Q: What is the target?

A: It is a gamma-glutamylcyclotransferase family protein from Myxococcota, possibly one domain of it. The structures and binding outcomes here are all predictions, with no measured affinities behind them.

Q: These are the starting sequences.

Target: MTGQKNAPTRRTASRSNPRAREVEPHTRVFVYGTLLAGERNHHLLEGARLVLEARTQPTFTLYDFGGFPGMVPGGDHAVPGEVYEVDEPALAAMDRLEGHPRFYQRTSIGLEDGTTVQAYVLRPDQVSHLPIIPSGSWRARYKGTPP

Binder: QRRRRRRVSLDEAIREFPEELTEEAAEFLRRRGAEPTPERILNIIRAMYNMAGSEEVTSAEEFLEFMREA

Predicted starting complex, target first:
Amino acid sequence: MTGQKNAPTRRTASRSNPRAREVEPHTRVFVYGTLLAGERNHHLLEGARLVLEARTQPTFTLYDFGGFPGMVPGGDHAVPGEVYEVDEPALAAMDRLEGHPRFYQRTSIGLEDGTTVQAYVLRPDQVSHLPIIPSGSWRARYKGTPP
Amino acid sequence: QRRRRRRVSLDEAIREFPEELTEEAAEFLRRRGAEPTPERILNIIRAMYNMAGSEEVTSAEEFLEFMREA
């Protein structure tokens, strides 16, 4: 008579620190478009803490999709944006807004300060005939490149 | 190699399901708060078509379902 072991018993801290960790999981997400403070979808972040204003590593290209941007790995843009700490419900709402994973892909990226955060990116083949935003900045999208 | 069906072209998929693909793209744009202009609608359809190309999506019907699940 084996296999009577019940699995619902609360696991001890063998994998974690249970007495020190009754904190909700949070994810740091970098936003650079319509989720920015002052932009039309920012309401999804109203309960989230702004950690810092940052730029990505200068390894991206920002494209104009018409009404919102897409950040694509590759190139030389250091894209300015904001980092938020978001809980699981907020992250799920952001994923729905962005159509992750079938439109944007949420993935790890490097910021200028060397830290790693989540961001919504597109692939090069999703933007191949869209215009580049020369400034690399959604907020500055109507400005040309420096002379 | 005899591995698979030919992938439907974007133009063929649009000809087969013009109203359905248009409405799915428009709904995605509205969810994001963007006006669903014809140019934006086409850009969404193209971007999702290119994404679907890496997902074993080969028929127009499969592409429509791919968009519905976005």

Where do they meet?

A: The target's site is mostly loops, carrying Phe65, Phe68 and Phe103 amid polar residues such as Arg40, Glu98, Arg102 and His129. The binder presents its second, third and fourth helices. Below, changed residues are the binder's and their contact partners are the target's. Each candidate is compared with the parent sequence, the best so far.

Q: What does Arg32Met/Met51Lys/Phe66Glu/Ala70Gln do?

A: Arg32 forms a salt bridge with Glu98, Met51 lies against Gln105, Arg123 and Gln126, and Phe66 and Ala70 touch Arg102. Predicted affinity decreases sharply. Met32 retains nonpolar contact with Phe68 and Leu97 but cannot pair with Glu98, and the other new residues disengage, so the damage is probably shared.

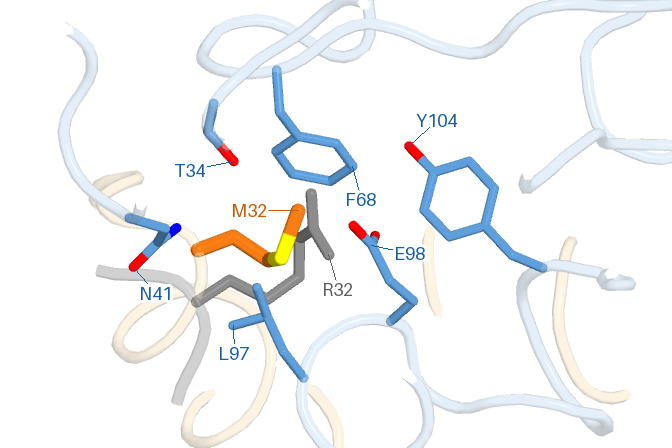
Arg32Met near target Phe68, Leu97 and Glu98, with the old side chain gray, the new one orange and target residues blue. Each close-up shows one of several predicted models, with close polar atoms joined by dashes; the description keeps to bonds found in a majority of the models.

Q: And Arg32Gln/Ala47His/Glu69Arg?

A: Besides Arg32, this replaces Ala47, nestled against Phe65, Phe103 and Gln126, and Glu69, paired with Arg102. The modelled interface deteriorates badly. No reliable binding arrangement emerges, plausibly because the charge pairs at Glu98 and Arg102 both go.

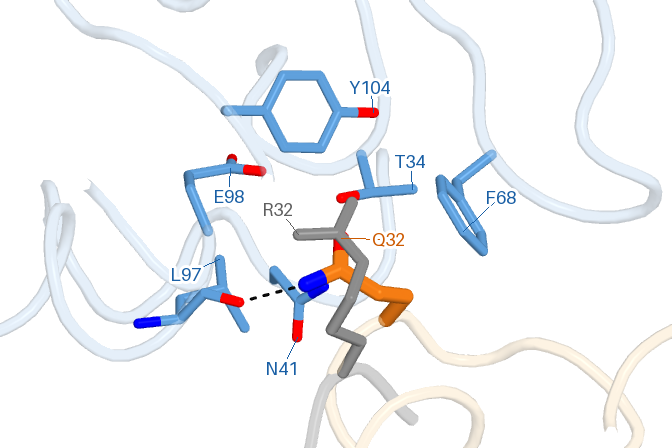
Arg32Gln near target Phe68, Leu97 and Glu98.

Q: What about Ala34Phe/Arg40Tyr/Asn43Tyr/Asn50Gly?

A: Ala34 grazes Phe68, and Asn43 rests on Phe65 and Leu130. Binder Arg40 and Asn50 hydrogen-bond to the backbones of Gly66 and Asp125, respectively. The set is expected to hurt greatly. Its placement is uncertain, though the added rings may crowd the target's loops.

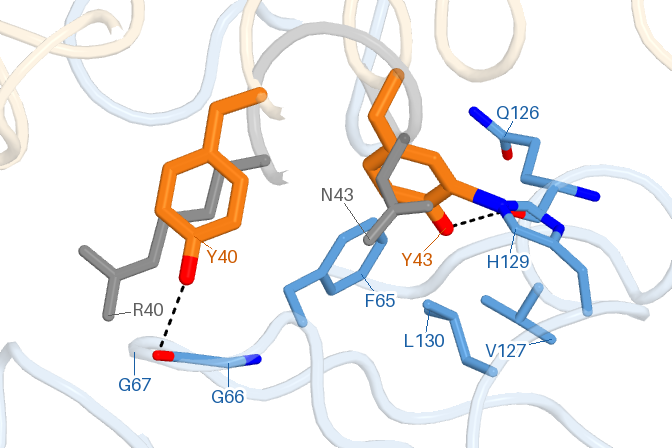
Asn43Tyr and Arg40Tyr near target Phe65, Gly66 and Leu130.

Q: How does Arg31Asn/Arg46Leu/Glu69Gln fare?

A: Arg31 hydrogen-bonds to the Arg96 backbone, Arg46 touches His129, and Glu69 pairs with Arg102. The changes are predicted to destabilize the complex severely. Without a dependable structure, the cause stays open.

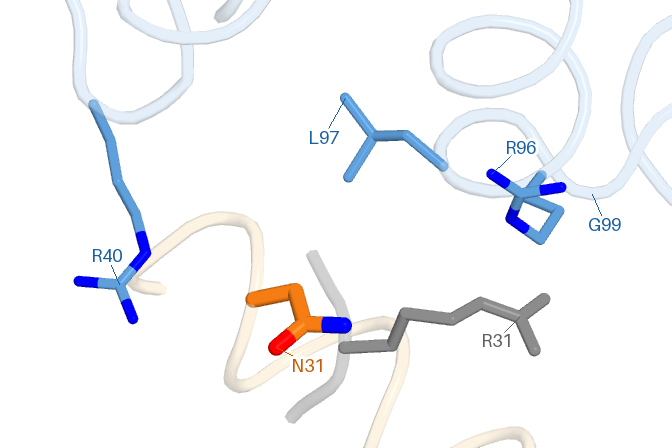
Arg31Asn near target Arg96 and Leu97.

Q: What happens with Phe28Leu/Arg31Tyr/Ile44Met/Ala70Leu?

A: Phe28 covers Glu98, Gly99 and Phe103, and Ile44 touches Phe65 and Phe103. Arg31 bonds to Arg96, and Ala70 meets Arg102. Predicted affinity decreases steeply. Tyr31, Met44 and Leu70 all find contacts, but Leu28 makes no lasting one and the Arg96 hydrogen bond disappears. The new packing apparently cannot compensate.

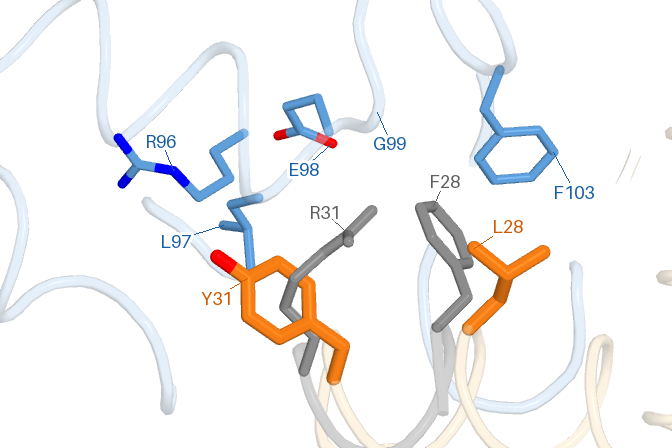
Arg31Tyr and Phe28Leu near target Arg96, Glu98 and Phe103.

Q: And Phe28Met/Leu29Val/Glu69Leu?

A: Phe28 sits against Glu98, Gly99 and Phe103, Leu29 against Phe68, and Glu69 against Arg102. Predicted affinity is about unchanged. Met28 still reaches Phe103 and Leu69 touches Arg102, while Val29 loses Phe68. Binder Asn43 gains a hydrogen bond to His129, perhaps offsetting losses. The Arg102 salt bridge seems dispensable here.

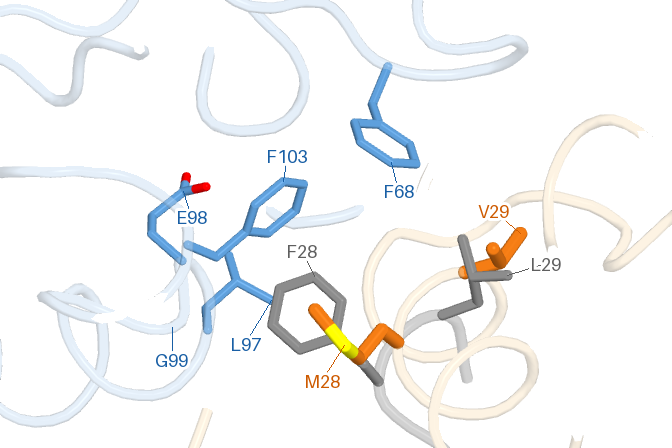
Phe28Met and Leu29Val near target Phe68 and Phe103.

Q: What comes of Arg46Glu/Asn50Ala/Met51Ala?

A: Arg46 touches His129, Asn50 bonds to the Asp125 backbone, and Met51 spans Gln105, Arg123 and Gln126. This is expected to hurt considerably. Glu46 hydrogen-bonds to His129, but Ala50 keeps only packing contacts and Ala51 hardly reaches the target. The shortened side chains are the likelier cause.

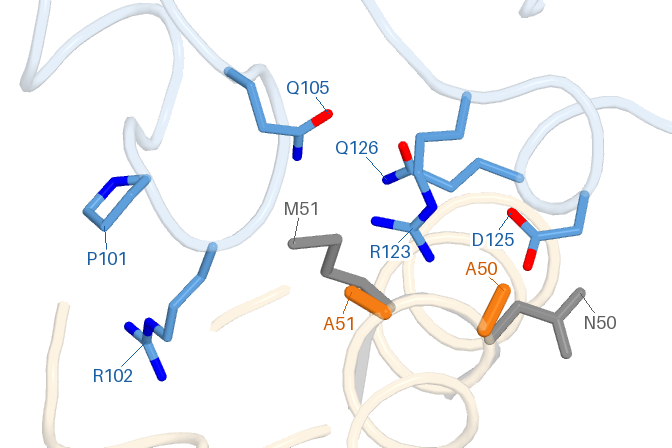
Met51Ala and Asn50Ala near target Gln105, Arg123 and Asp125.

Q: What about Phe28Tyr/Arg46Tyr/Ala47Leu/Asn50Lys?

A: Phe28 and Ala47 both meet Phe103, Arg46 meets His129, and Asn50 meets Asp125. The modelled interface deteriorates markedly. The binder has no convincing placement; extra bulk along its third helix may be hard to accommodate.

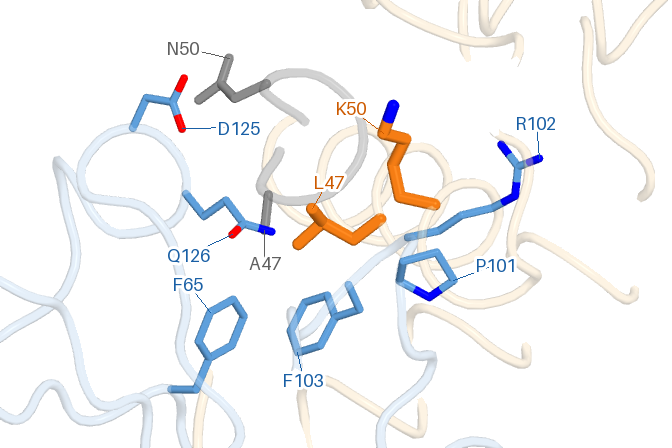
Ala47Leu and Asn50Lys, laid onto the parent's pose, near target Phe65, Phe103 and Asp125.

Q: How does Gly33Glu/Ala34Glu/Arg40Tyr/Met51Gln do?

A: Gly33 bonds through its backbone to target Arg40, which Ala34 brushes. Binder Arg40 bonds to Gly66, and Met51 contacts Gln105, Arg123 and Gln126. Predicted affinity decreases greatly. Glu34 gains a salt bridge to target Arg40, and Gln51 hydrogen-bonds to Pro101, Gln105 and Arg123. The lost hydrogen bonds at binder positions 33 and 40 may matter more.

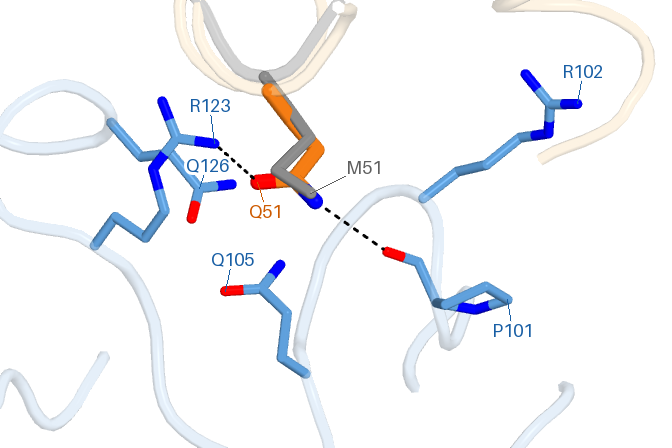
Met51Gln near target Pro101, Gln105 and Arg123.

Q: And Ala34Lys/Ala47Thr/Phe66Gln/Ala70Tyr?

A: Ala34 lies near target Arg40, Ala47 touches Phe65 and Phe103, and Phe66 and Ala70 contact Arg102. Together the changes are predicted to destabilize the complex strongly. The arrangement is unresolved, but Lys34 could repel target Arg40, and Gln66 offers Arg102 no ring.

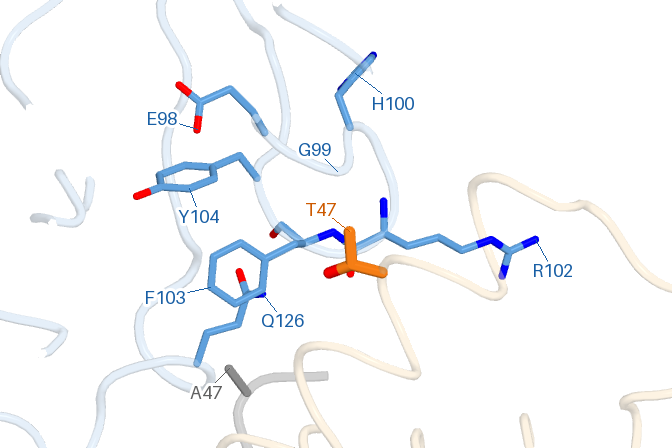
Ala47Thr, laid onto the parent's pose, near target Phe103 and Gln126.

Q: What does Asn43Gln/Arg46Phe/Ala47Glu/Asn50Gly do?

A: These third-helix residues contact Phe65, Phe103, Asp125, Gln126, His129 and Leu130. Predicted affinity holds roughly steady. The binder shifts: Gln43 hydrogen-bonds to Gln126 and His129, and Glu47 pairs with Arg123, though it sits near the like-charged Asp125. Phe46 and Gly50 largely disengage, so gains and losses seem to cancel.

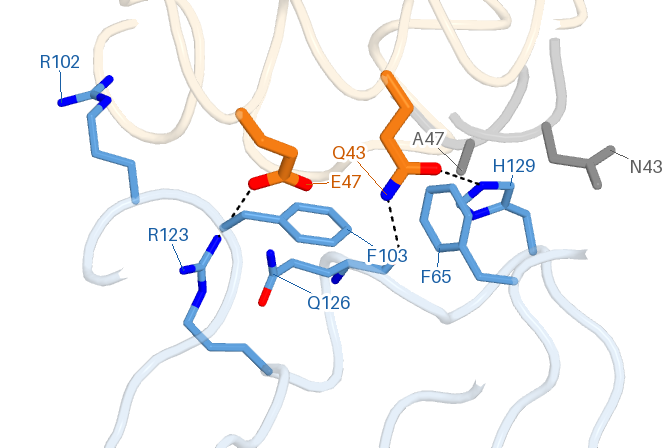
Ala47Glu and Asn43Gln, with the old binder laid onto the new pose, near target Arg123, Gln126 and His129.

Q: What about Arg31Glu/Arg32Met/Ser54Glu/Glu69Arg?

A: Arg31 and Ser54 hydrogen-bond to Arg96 and Arg123, while Arg32 and Glu69 pair with Glu98 and Arg102. The combination is expected to hurt badly. All these side-chain interactions vanish, and Arg69 puts positive charge beside Arg102, which probably adds repulsion.

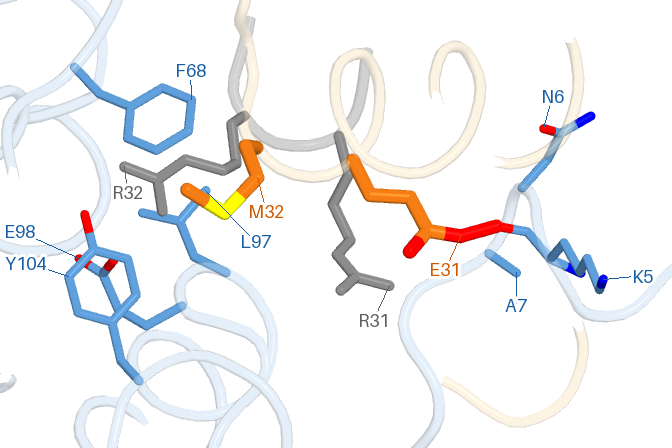
Arg32Met and Arg31Glu near target Phe68, Leu97 and Glu98.

Q: And Leu29Thr/Ala47Gln/Glu69Arg/Ala70Gly?

A: Leu29 touches Phe68, Ala47 touches Phe65, Phe103 and Gln126, and Glu69 and Ala70 meet Arg102. Predicted affinity decreases drastically. No trustworthy structure results, though Arg69 facing Arg102 is again a suspect.

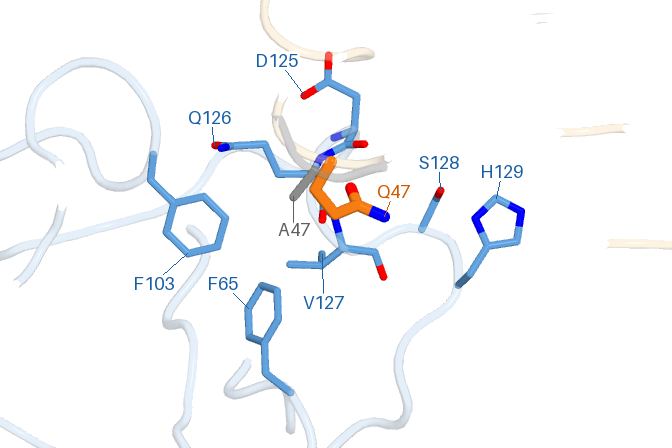
Ala47Gln near target Phe65, Phe103 and Gln126.

Q: How does Phe28Tyr/Asn43Asp/Ile44Leu fare?

A: Phe28 and Ile44 share Phe103, while Asn43 and Ile44 share Phe65. The modelled interface deteriorates substantially. Tyr28 gains a hydrogen bond to the Glu98 backbone and Asp43 reaches His129, but neither Asp43 nor Leu44 holds Phe65. Uncovering that ring may be costly.

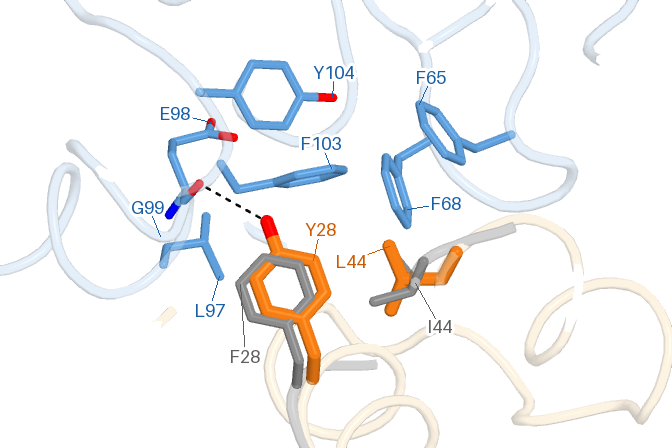
Phe28Tyr and Ile44Leu near target Phe65, Glu98 and Phe103.

Q: What happens with Ala34Tyr/Ser54Asp/Phe66Glu?

A: Ala34 skims target Arg40 and Phe68, Ser54 bonds to Arg123, and Phe66 rests on Arg102. A large destabilization of the complex is predicted. Tyr34 adds packing and a hydrogen bond to Gly67, but neither new acid engages the target. Arg102 appears to favor a ring at binder position 66 over an opposite charge.

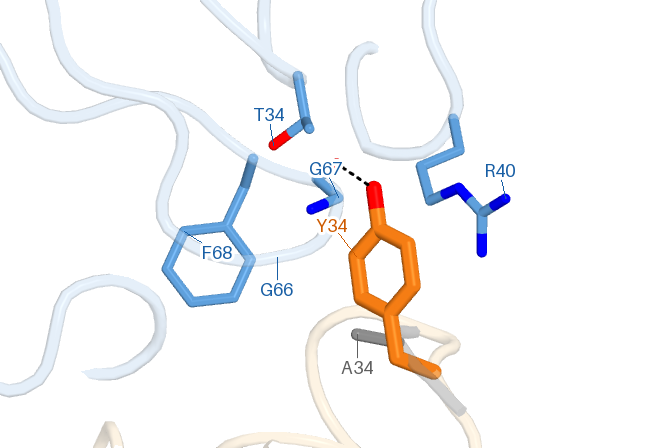
Ala34Tyr near target Arg40, Gly67 and Phe68.

Q: And Arg32Lys/Leu64Ile/Phe66Tyr?

A: Arg32 pairs with Glu98 and bonds through its backbone to target Arg40 and Asn41. Leu64 has no lasting contact, and Phe66 touches Arg102. Predicted affinity increases, and this becomes the parent sequence. Lys32 preserves the salt bridge and those backbone bonds, while Ile64 stays clear of the target. Tyr66 keeps the ring contact and adds a hydrogen bond to the Arg102 backbone, a plausible but unisolated source of the gain.

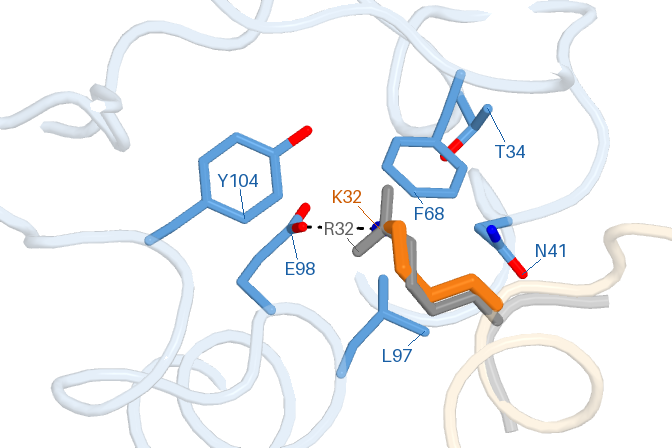
Arg32Lys near target Asn41, Phe68 and Glu98.

Q: What about Ile44Val/Arg46Glu/Met48Phe/Glu56Gly?

A: Ile44 touches Phe65 and Phe103, Arg46 now hydrogen-bonds to His129, Met48 touches Phe103, and Glu56 has no stable partner. The modelled interface improves, making this the parent sequence. Phe48 lies against both Arg102 and Phe103, while Val44 recedes, perhaps making room. Glu46 still touches His129, binder Asn43 gains a backbone hydrogen bond to it, and Gly56 stays uninvolved. The new ring probably contributes, though the changes cannot be separated.

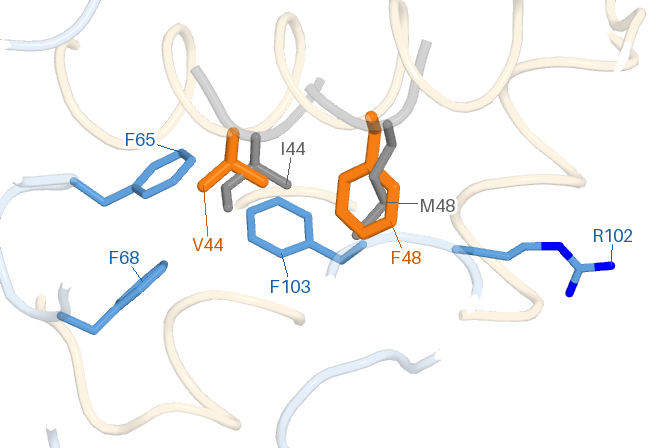
Ile44Val and Met48Phe near target Phe65, Arg102 and Phe103.

Q: And Val44Phe/Phe48Gln/Ser54Leu?

A: Val44 only brushes Phe65, Phe68 and Phe103, Phe48 covers Arg102 and Phe103, and Ser54 grazes Arg123. The candidate is expected to hurt severely. Phe44 meets Phe103 and Gln48 bonds to its backbone, but Leu54 finds no partner, and binder Asn43 and Glu46 lose His129. Relocating the ring may displace the third helix.

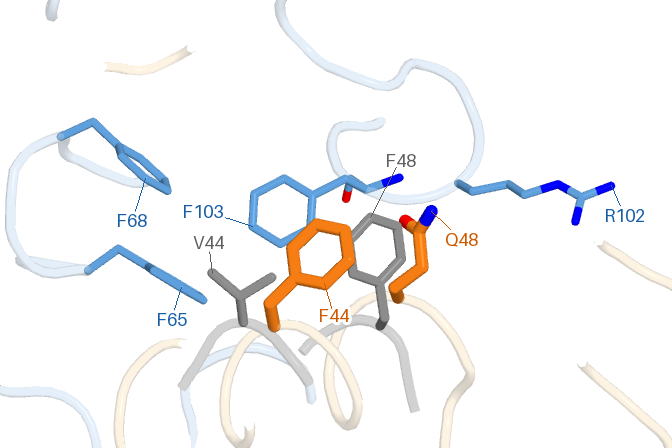
Phe48Gln and Val44Phe near target Arg102 and Phe103.

Q: Which design is best overall?

A: It carries Arg32Lys/Ile44Val/Arg46Glu/Met48Phe/Glu56Gly/Leu64Ile/Phe66Tyr. Its predicted affinity is far higher than the start's, and its interface is modelled with confidence.

Final sequence: QRRRRRRVSLDEAIREFPEELTEEAAEFLRRKGAEPTPERILNVIEAFYNMAGSEGVTSAEEFIEYMREA

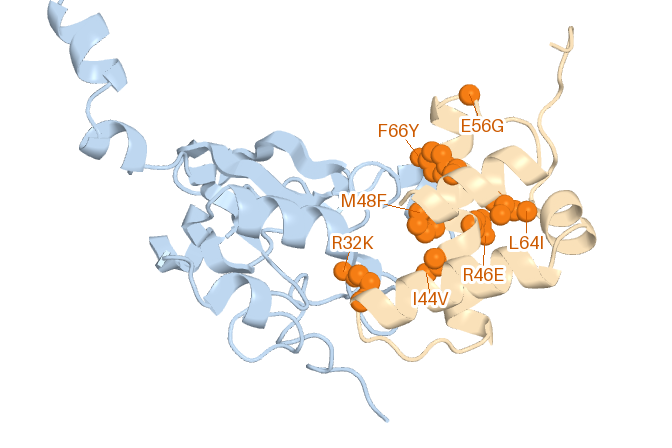
The final complex, with the target pale blue, the binder pale orange and side chains that differ from the start as orange spheres.

Q: What does this target want from a binder?

A: The predictions favor a positive side chain at binder position 32 for Glu98, with backbone bonds from 32 and Gly33 to the target's Arg40 loop. They favor rings at 28, 48 and 66 around Phe103 and Arg102, with tyrosine at 66 adding a hydrogen bond. Compact residues at 44 and 47 suit the aromatic patch, although Glu47 is tolerated in a shifted arrangement. Asn43 covers Phe65 and His129, Met51 spans Gln105, Arg123 and Gln126, and binder Arg31, Arg40 and Asn50 bond to the target's backbone.

Candidates fare poorly in the predictions when they remove the charge at 32, lose the ring at 66, put arginine at 69 or replace Met51. Since every change comes in a group, these preferences remain inferences.